Client: What is the target, and where does the binder sit?

Consultant: It is a HEPN domain-containing protein from Campylobacter concisus, possibly just one domain of it. The site is a mostly helical surface, with a hydrophobic patch bordered by charged residues and a short loop. All structures and binding changes here come from a computational model, not from lab measurements.

Client: The target sequence is: MKEEELKKFHKDIFELNNAIKELSANPDSKPETINYLTKFIVLQMSGYIDKYIIYLISEFCDRKLETEEAKKFISSHTEKLTNMKSENIKSLFKKFNANWIKNISEHQWISLDEIVKTRHNVAHCKDTDIRLADYMDHFEKTVHTLKIIKNNMI

The starting design, a 64-residue minibinder with two helices joined by a loop, is: DDDDDDDDRDRRRDARRYDASTEGYRRSLRKAIRLLRERKNSDDSEYTATADELIQRLQEELSD

What happens with L35E and L58E together?

Consultant: The calculation strongly disfavors them. Binder Leu35 packs against target Glu15 and Leu16, while Leu58 grazes target Thr33 and Leu37. The variant cannot be placed reliably. Negative charges probably suit these partly hydrophobic, partly acidic surroundings poorly, though either mutation could be responsible.

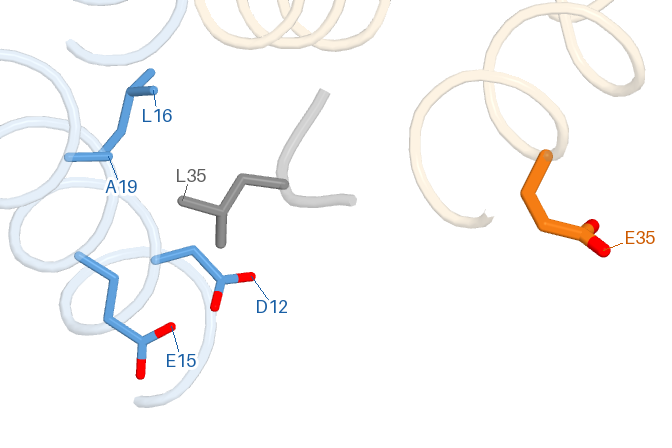
L35E on the earlier design's pose near target Glu15 and Leu16, with the old side chain gray, the new one orange and target residues blue. The close-ups each come from a single predicted structure, whose polar contacts are dashed; the discussion ignores those that don't recur across predictions.

Client: How does L54S do?

Consultant: It scores below the baseline, still the starting design. Leu54, in the binder's second helix, rests on target Tyr36 and Phe40. Serine leaves the binding position uncertain, plausibly because it is too small and polar to cover those rings.

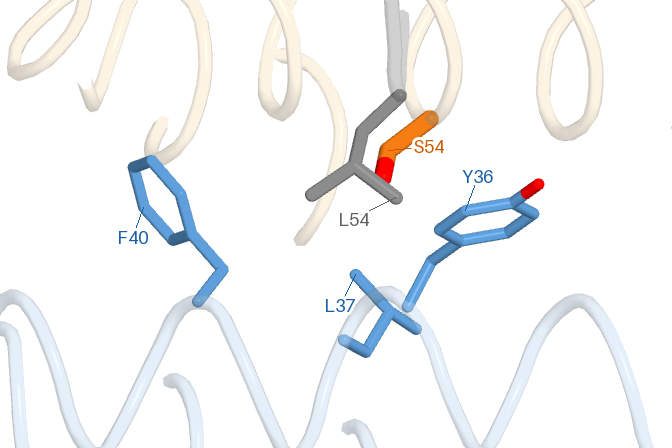
L54S beside target Tyr36, Leu37 and Phe40.

Client: And R34W, in the first helix?

Consultant: It scores level with the baseline and is not kept. Binder Arg34 has no stable partner, and tryptophan only brushes target Lys8. Extra bulk seems to add little at this edge.

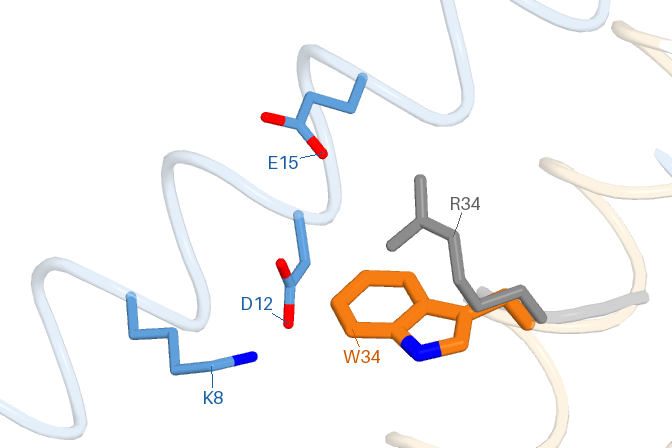
R34W near target Lys8, Asp12 and Glu15.

Client: What about R34E with R57Q?

Consultant: Predicted binding is weaker, with no dependable arrangement of the complex. Binder Arg57 lies against target Tyr36 in the baseline. The pair removes positive charge and puts glutamate near target Asp12 and Glu15, so repulsion is possible, but the effects are not separated.

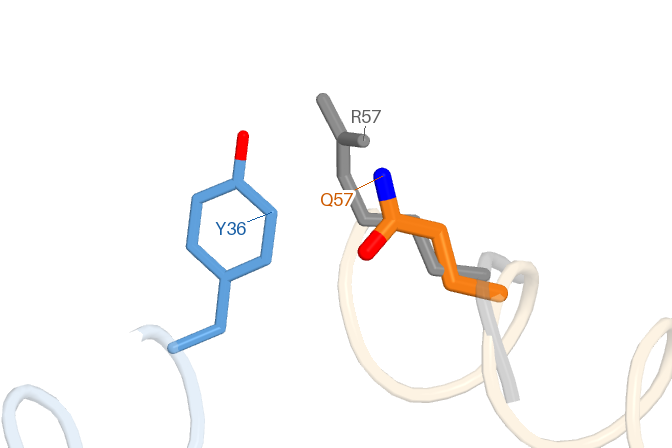
R57Q beside target Tyr36.

Client: What does Y25D do?

Consultant: The calculation disfavors it. Binder Tyr25, in the first helix, packs against target Leu23 and loop residues Asn26, Asp28 and Ser29. The variant's placement is unresolved, but a negative charge beside target Asp28 is a likely problem.

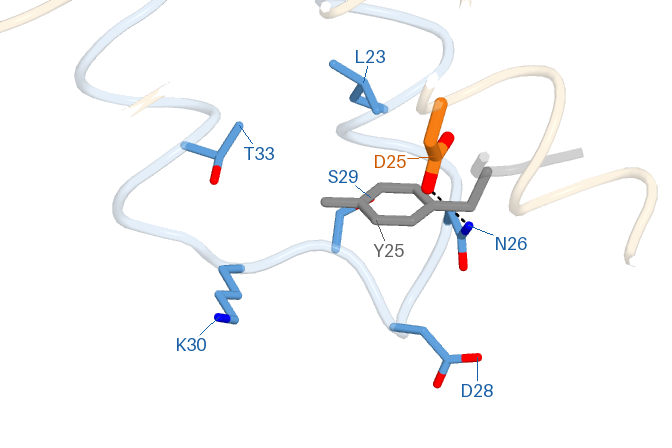
Y25D near target Leu23, Asn26, Asp28 and Ser29.

Client: How about L36K?

Consultant: It scores below the baseline. Binder Leu36 meets target Phe40 in the hydrophobic patch. No trustworthy complex emerges with lysine, whose charge would probably be costly to bury there.

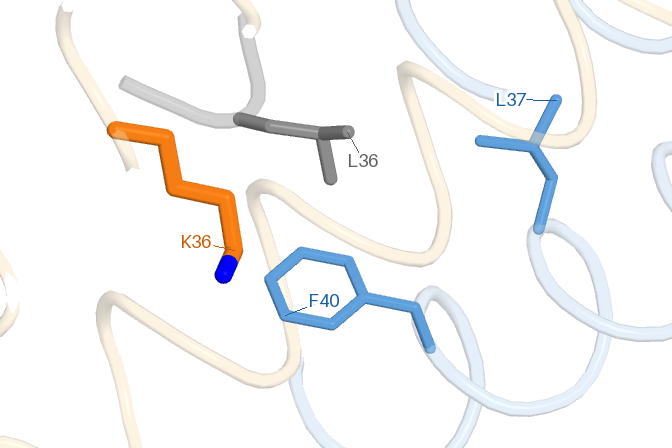
L36K on the earlier design's pose, beside target Leu37 and Phe40.

Client: And A32L?

Consultant: Predicted binding is much stronger, and this becomes the baseline. Binder Ala32, in the first helix, hardly reaches target Leu23 and Leu37. Leucine packs against both and against target Ala19, apparently filling a hydrophobic gap. The gain comes despite the loss of a salt bridge from binder Asp44 to target Arg119.

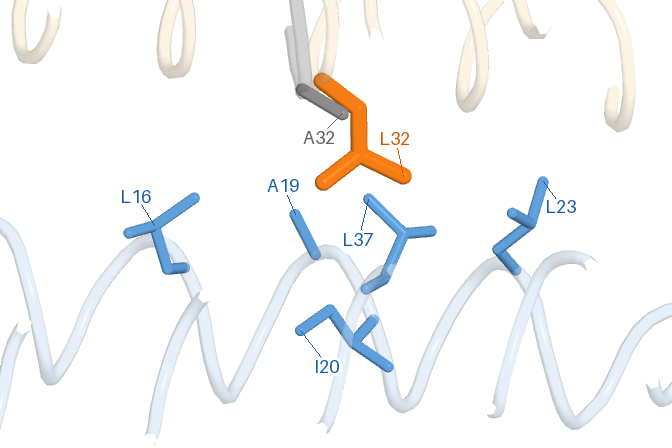
A32L among target Leu16, Ala19, Ile20, Leu23 and Leu37.

Client: What comes of G24Q with D44Y?

Consultant: The calculation favors the pair, and both join the baseline. Binder position 24 only skims target Asn26 before and after. In the binder's loop, Asp44 has no steady partner, whereas Tyr44 packs against target Phe9 and Lys51. Binder Tyr47 also gains a hydrogen bond to target Arg119. The new ring is the more visible explanation, although glutamine could help by stabilizing the helix.

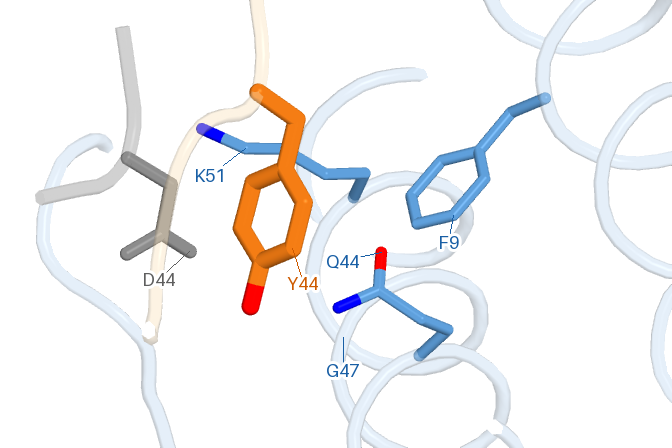
D44Y near target Phe9 and Lys51, with the old binder laid onto the new pose.

Client: What about Y47L and E61R?

Consultant: They score far below the baseline. Leucine at binder position 47 keeps the packing on target Leu43 and adds Phe40, but cannot hydrogen-bond to Arg119. In the second helix, Arg61 loses glutamate's hydrogen bond to target Thr33 and brings positive charge beside target Lys30. Binder Asp64 also loses its salt bridge to that lysine. Either mutation could drive the drop.

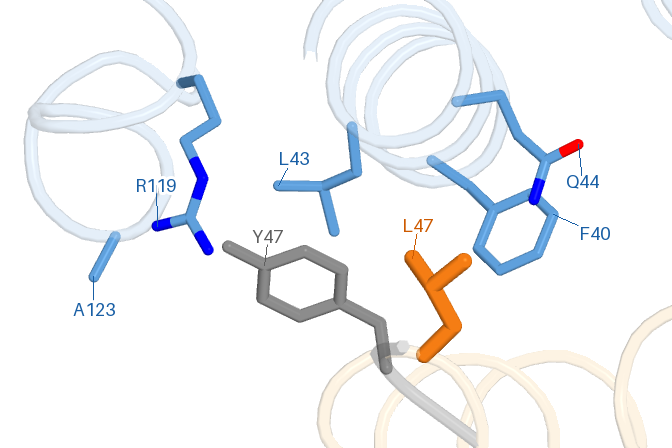
Y47L near target Phe40, Leu43 and Arg119.

Client: How do L29F and Y44N fare?

Consultant: Predicted binding is much weaker. Binder Phe29 packs on target Leu23 just as leucine does. Asn44, however, gives up tyrosine's packing on target Phe9 and scarcely reaches Lys51. That suggests the loop's ring matters, though crowding by phenylalanine may contribute.

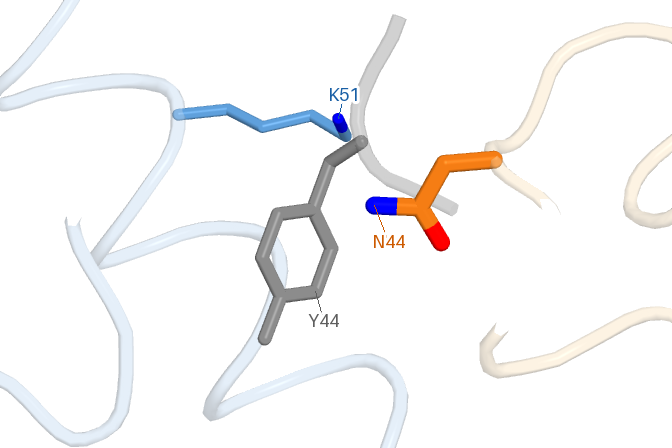
Y44N beside target Lys51, with the old binder laid onto the new pose.

Client: And S28K with R39K?

Consultant: The pair is heavily disfavored by the calculation. Binder Ser28 hydrogen-bonds to target Glu22, while lysine merely packs against it. Binder Lys39 retains contact with target Phe9 and Gln44 but loses arginine's salt bridge to Asp12 and packing on Phe40. Binder Lys31 and Leu35 lose packing too, so the first helix may sit less snugly.

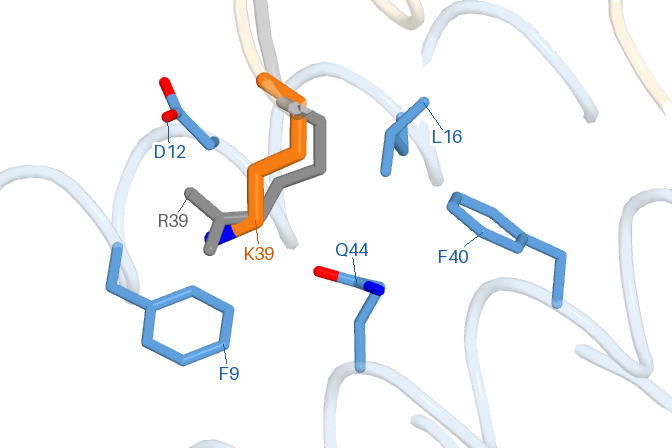
R39K near target Phe9, Asp12, Phe40 and Gln44.

Client: What does L32K do?

Consultant: It scores far below the baseline, and the binder has no well-defined position. Lysine would put a charge where binder Leu32 nestles among target Ala19, Leu23 and Leu37. Together with the alanine result, this suggests that the spot needs both bulk and hydrophobicity.

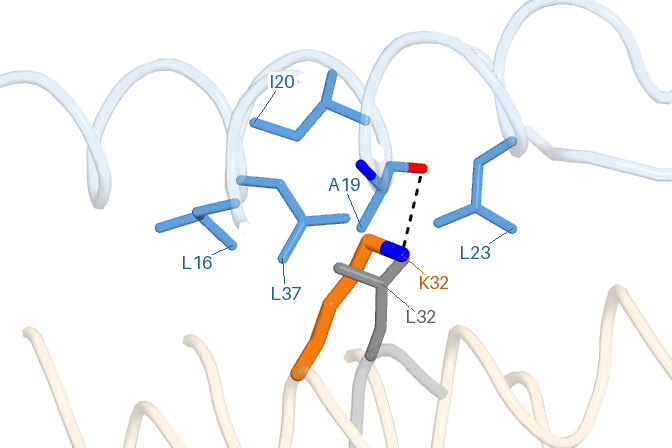
L32K among target Ala19, Leu23 and Leu37.

Client: What happens with Y25N and R39M?

Consultant: Predicted binding is stronger, and both are carried forward. Binder Asn25 keeps contact with target Asn26 and Asp28 but lets go of Leu23 and Ser29. The ring is thus dispensable here, which points to charge as aspartate's earlier problem.

Binder Met39 gives up arginine's salt bridge and packs on target Asp12, Leu16 and Gln44, while binder Tyr44 gains a hydrogen bond to Asp12. A flexible nonpolar chain may suit the patch's edge, but neither mutation can be credited alone.

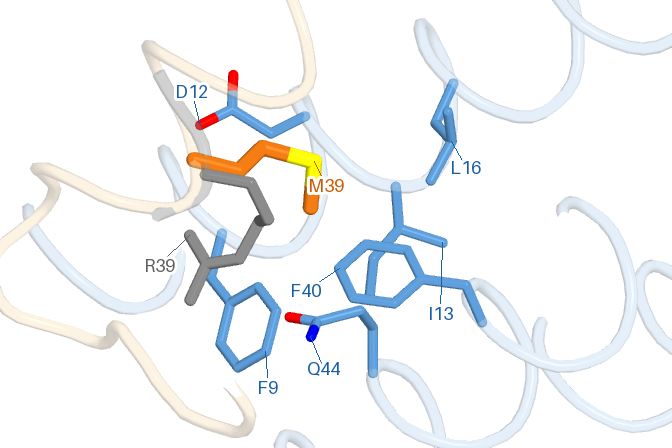
R39M near target Asp12, Leu16 and Gln44.

Client: How about S45L with A49D?

Consultant: Predicted binding is essentially unchanged, so the baseline stays. In the binder's loop, Leu45 reaches target Gln44 where serine has no lasting contact. Position 49, in the second helix, stays clear of the target with either residue.

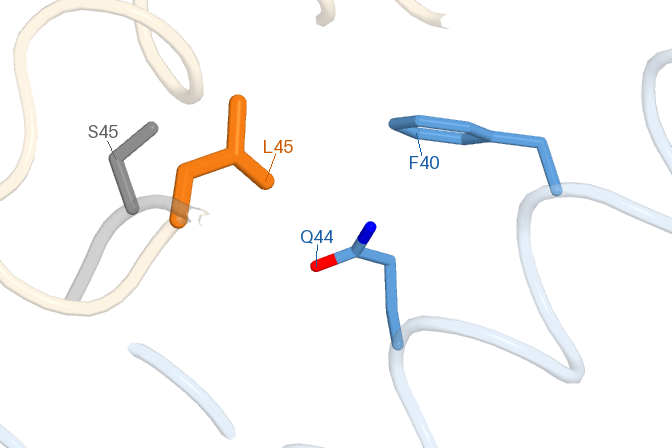
S45L near target Phe40 and Gln44.

Client: And S45L with E61D?

Consultant: That scores about even with the baseline and is set aside. Binder Leu45 only grazes target Phe40 and Gln44. Like glutamate, binder Asp61 hydrogen-bonds to target Thr33, and it adds a salt bridge to Lys30. Either acid seems to suit this spot.

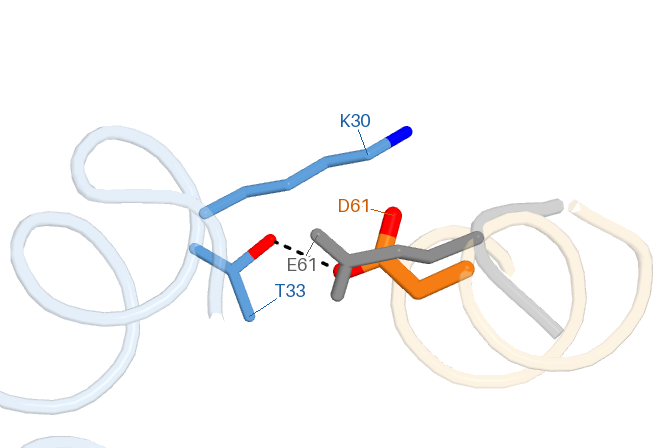
E61D beside target Lys30 and Thr33.

Client: What about S45L with E53F?

Consultant: The calculation is indifferent, and neither is kept. Binder Leu45 again makes only glancing contact. Binder Phe53 packs on target Tyr36, where glutamate has no steady partner, but binder Met39 loses target Gln44. The added packing brings no net benefit.

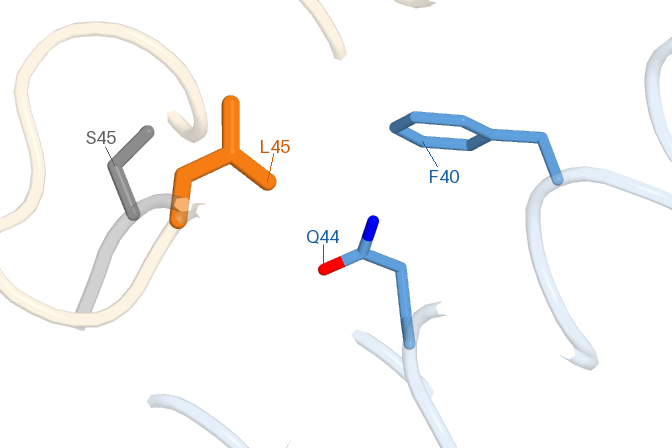
S45L beside target Phe40 and Gln44.

Client: What does the step with T22Q and R57Q give?

Consultant: It scores much the same, so the baseline holds. Binder Gln22 loses threonine's hydrogen bonds to target Asp28. Binder Gln57 trades packing on target Tyr36 for a hydrogen bond to Thr33, while binder Thr50 and Glu53 pick up Tyr36. These shifts may cancel. The result hints that R34E caused the earlier loss with R57Q, though the baseline has since changed.

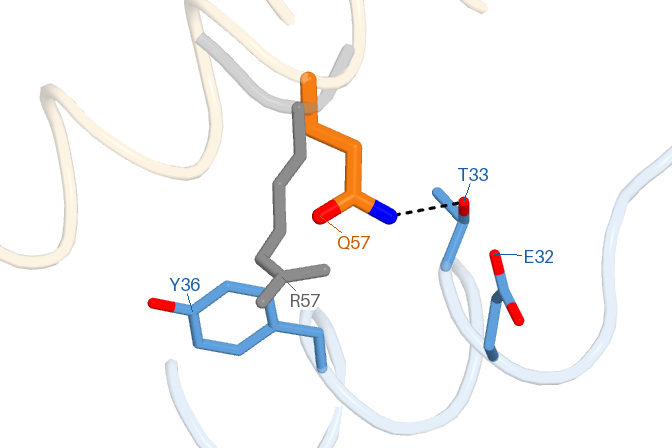
R57Q near target Glu32, Thr33 and Tyr36.

Client: And L35I with Q56A?

Consultant: Predicted binding hardly moves, and the pair is not adopted. Binder Ile35 packs on target Glu15, as leucine does, and also reaches Leu16, so a similar hydrophobic residue appears acceptable. Binder position 56 has no regular target contact either way.

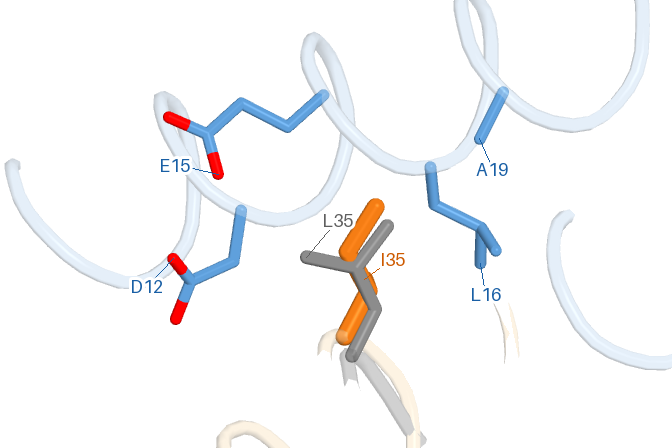
L35I near target Glu15 and Leu16.

Client: Which design is best overall?

Consultant: The one carrying G24Q, Y25N, A32L, R39M and D44Y. It scores far above the start, with a confidently modelled interface. Its sequence is: DDDDDDDDRDRRRDARRYDASTEQNRRSLRKLIRLLREMKNSDYSEYTATADELIQRLQEELSD

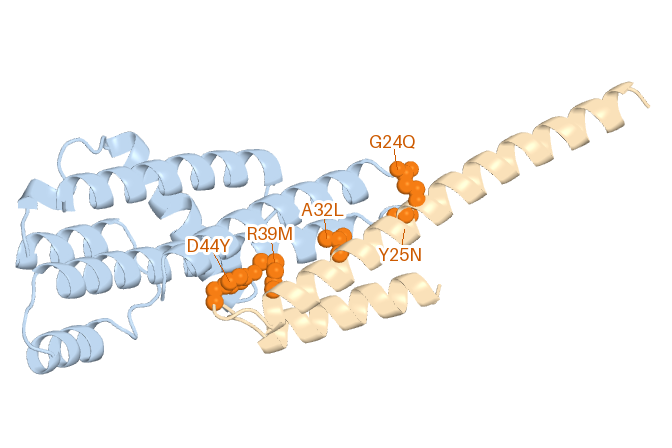
The final complex, with the target pale blue, the binder pale orange and side chains that differ from the start as orange spheres.

Client: So what does this target want from a binder?

Consultant: The predictions favor a well-filled hydrophobic center. The clearest case is binder Leu32 against target Ala19, Leu23 and Leu37. Binder Leu36 and Leu54 cover target Phe40, with Leu54 also on Tyr36, and position 35 takes leucine or isoleucine.

Around that center, the evidence comes from paired mutations and is less certain. It favors binder Tyr44 against target Phe9, Asp12 and Lys51, Met39 near Leu16, and Tyr47 hydrogen-bonding to Arg119. It also supports a small hydrogen-bonding residue at binder position 28 for target Glu22, a neutral one at 25, and an acid at 61 near target Lys30 and Thr33.

The predictions argue against charges in the hydrophobic patch, shrinking binder Leu54 to serine, and placing like charges together, as with aspartate beside target Asp28. Extra bulk at binder positions 34, 45 and 53 brings no clear predicted gain.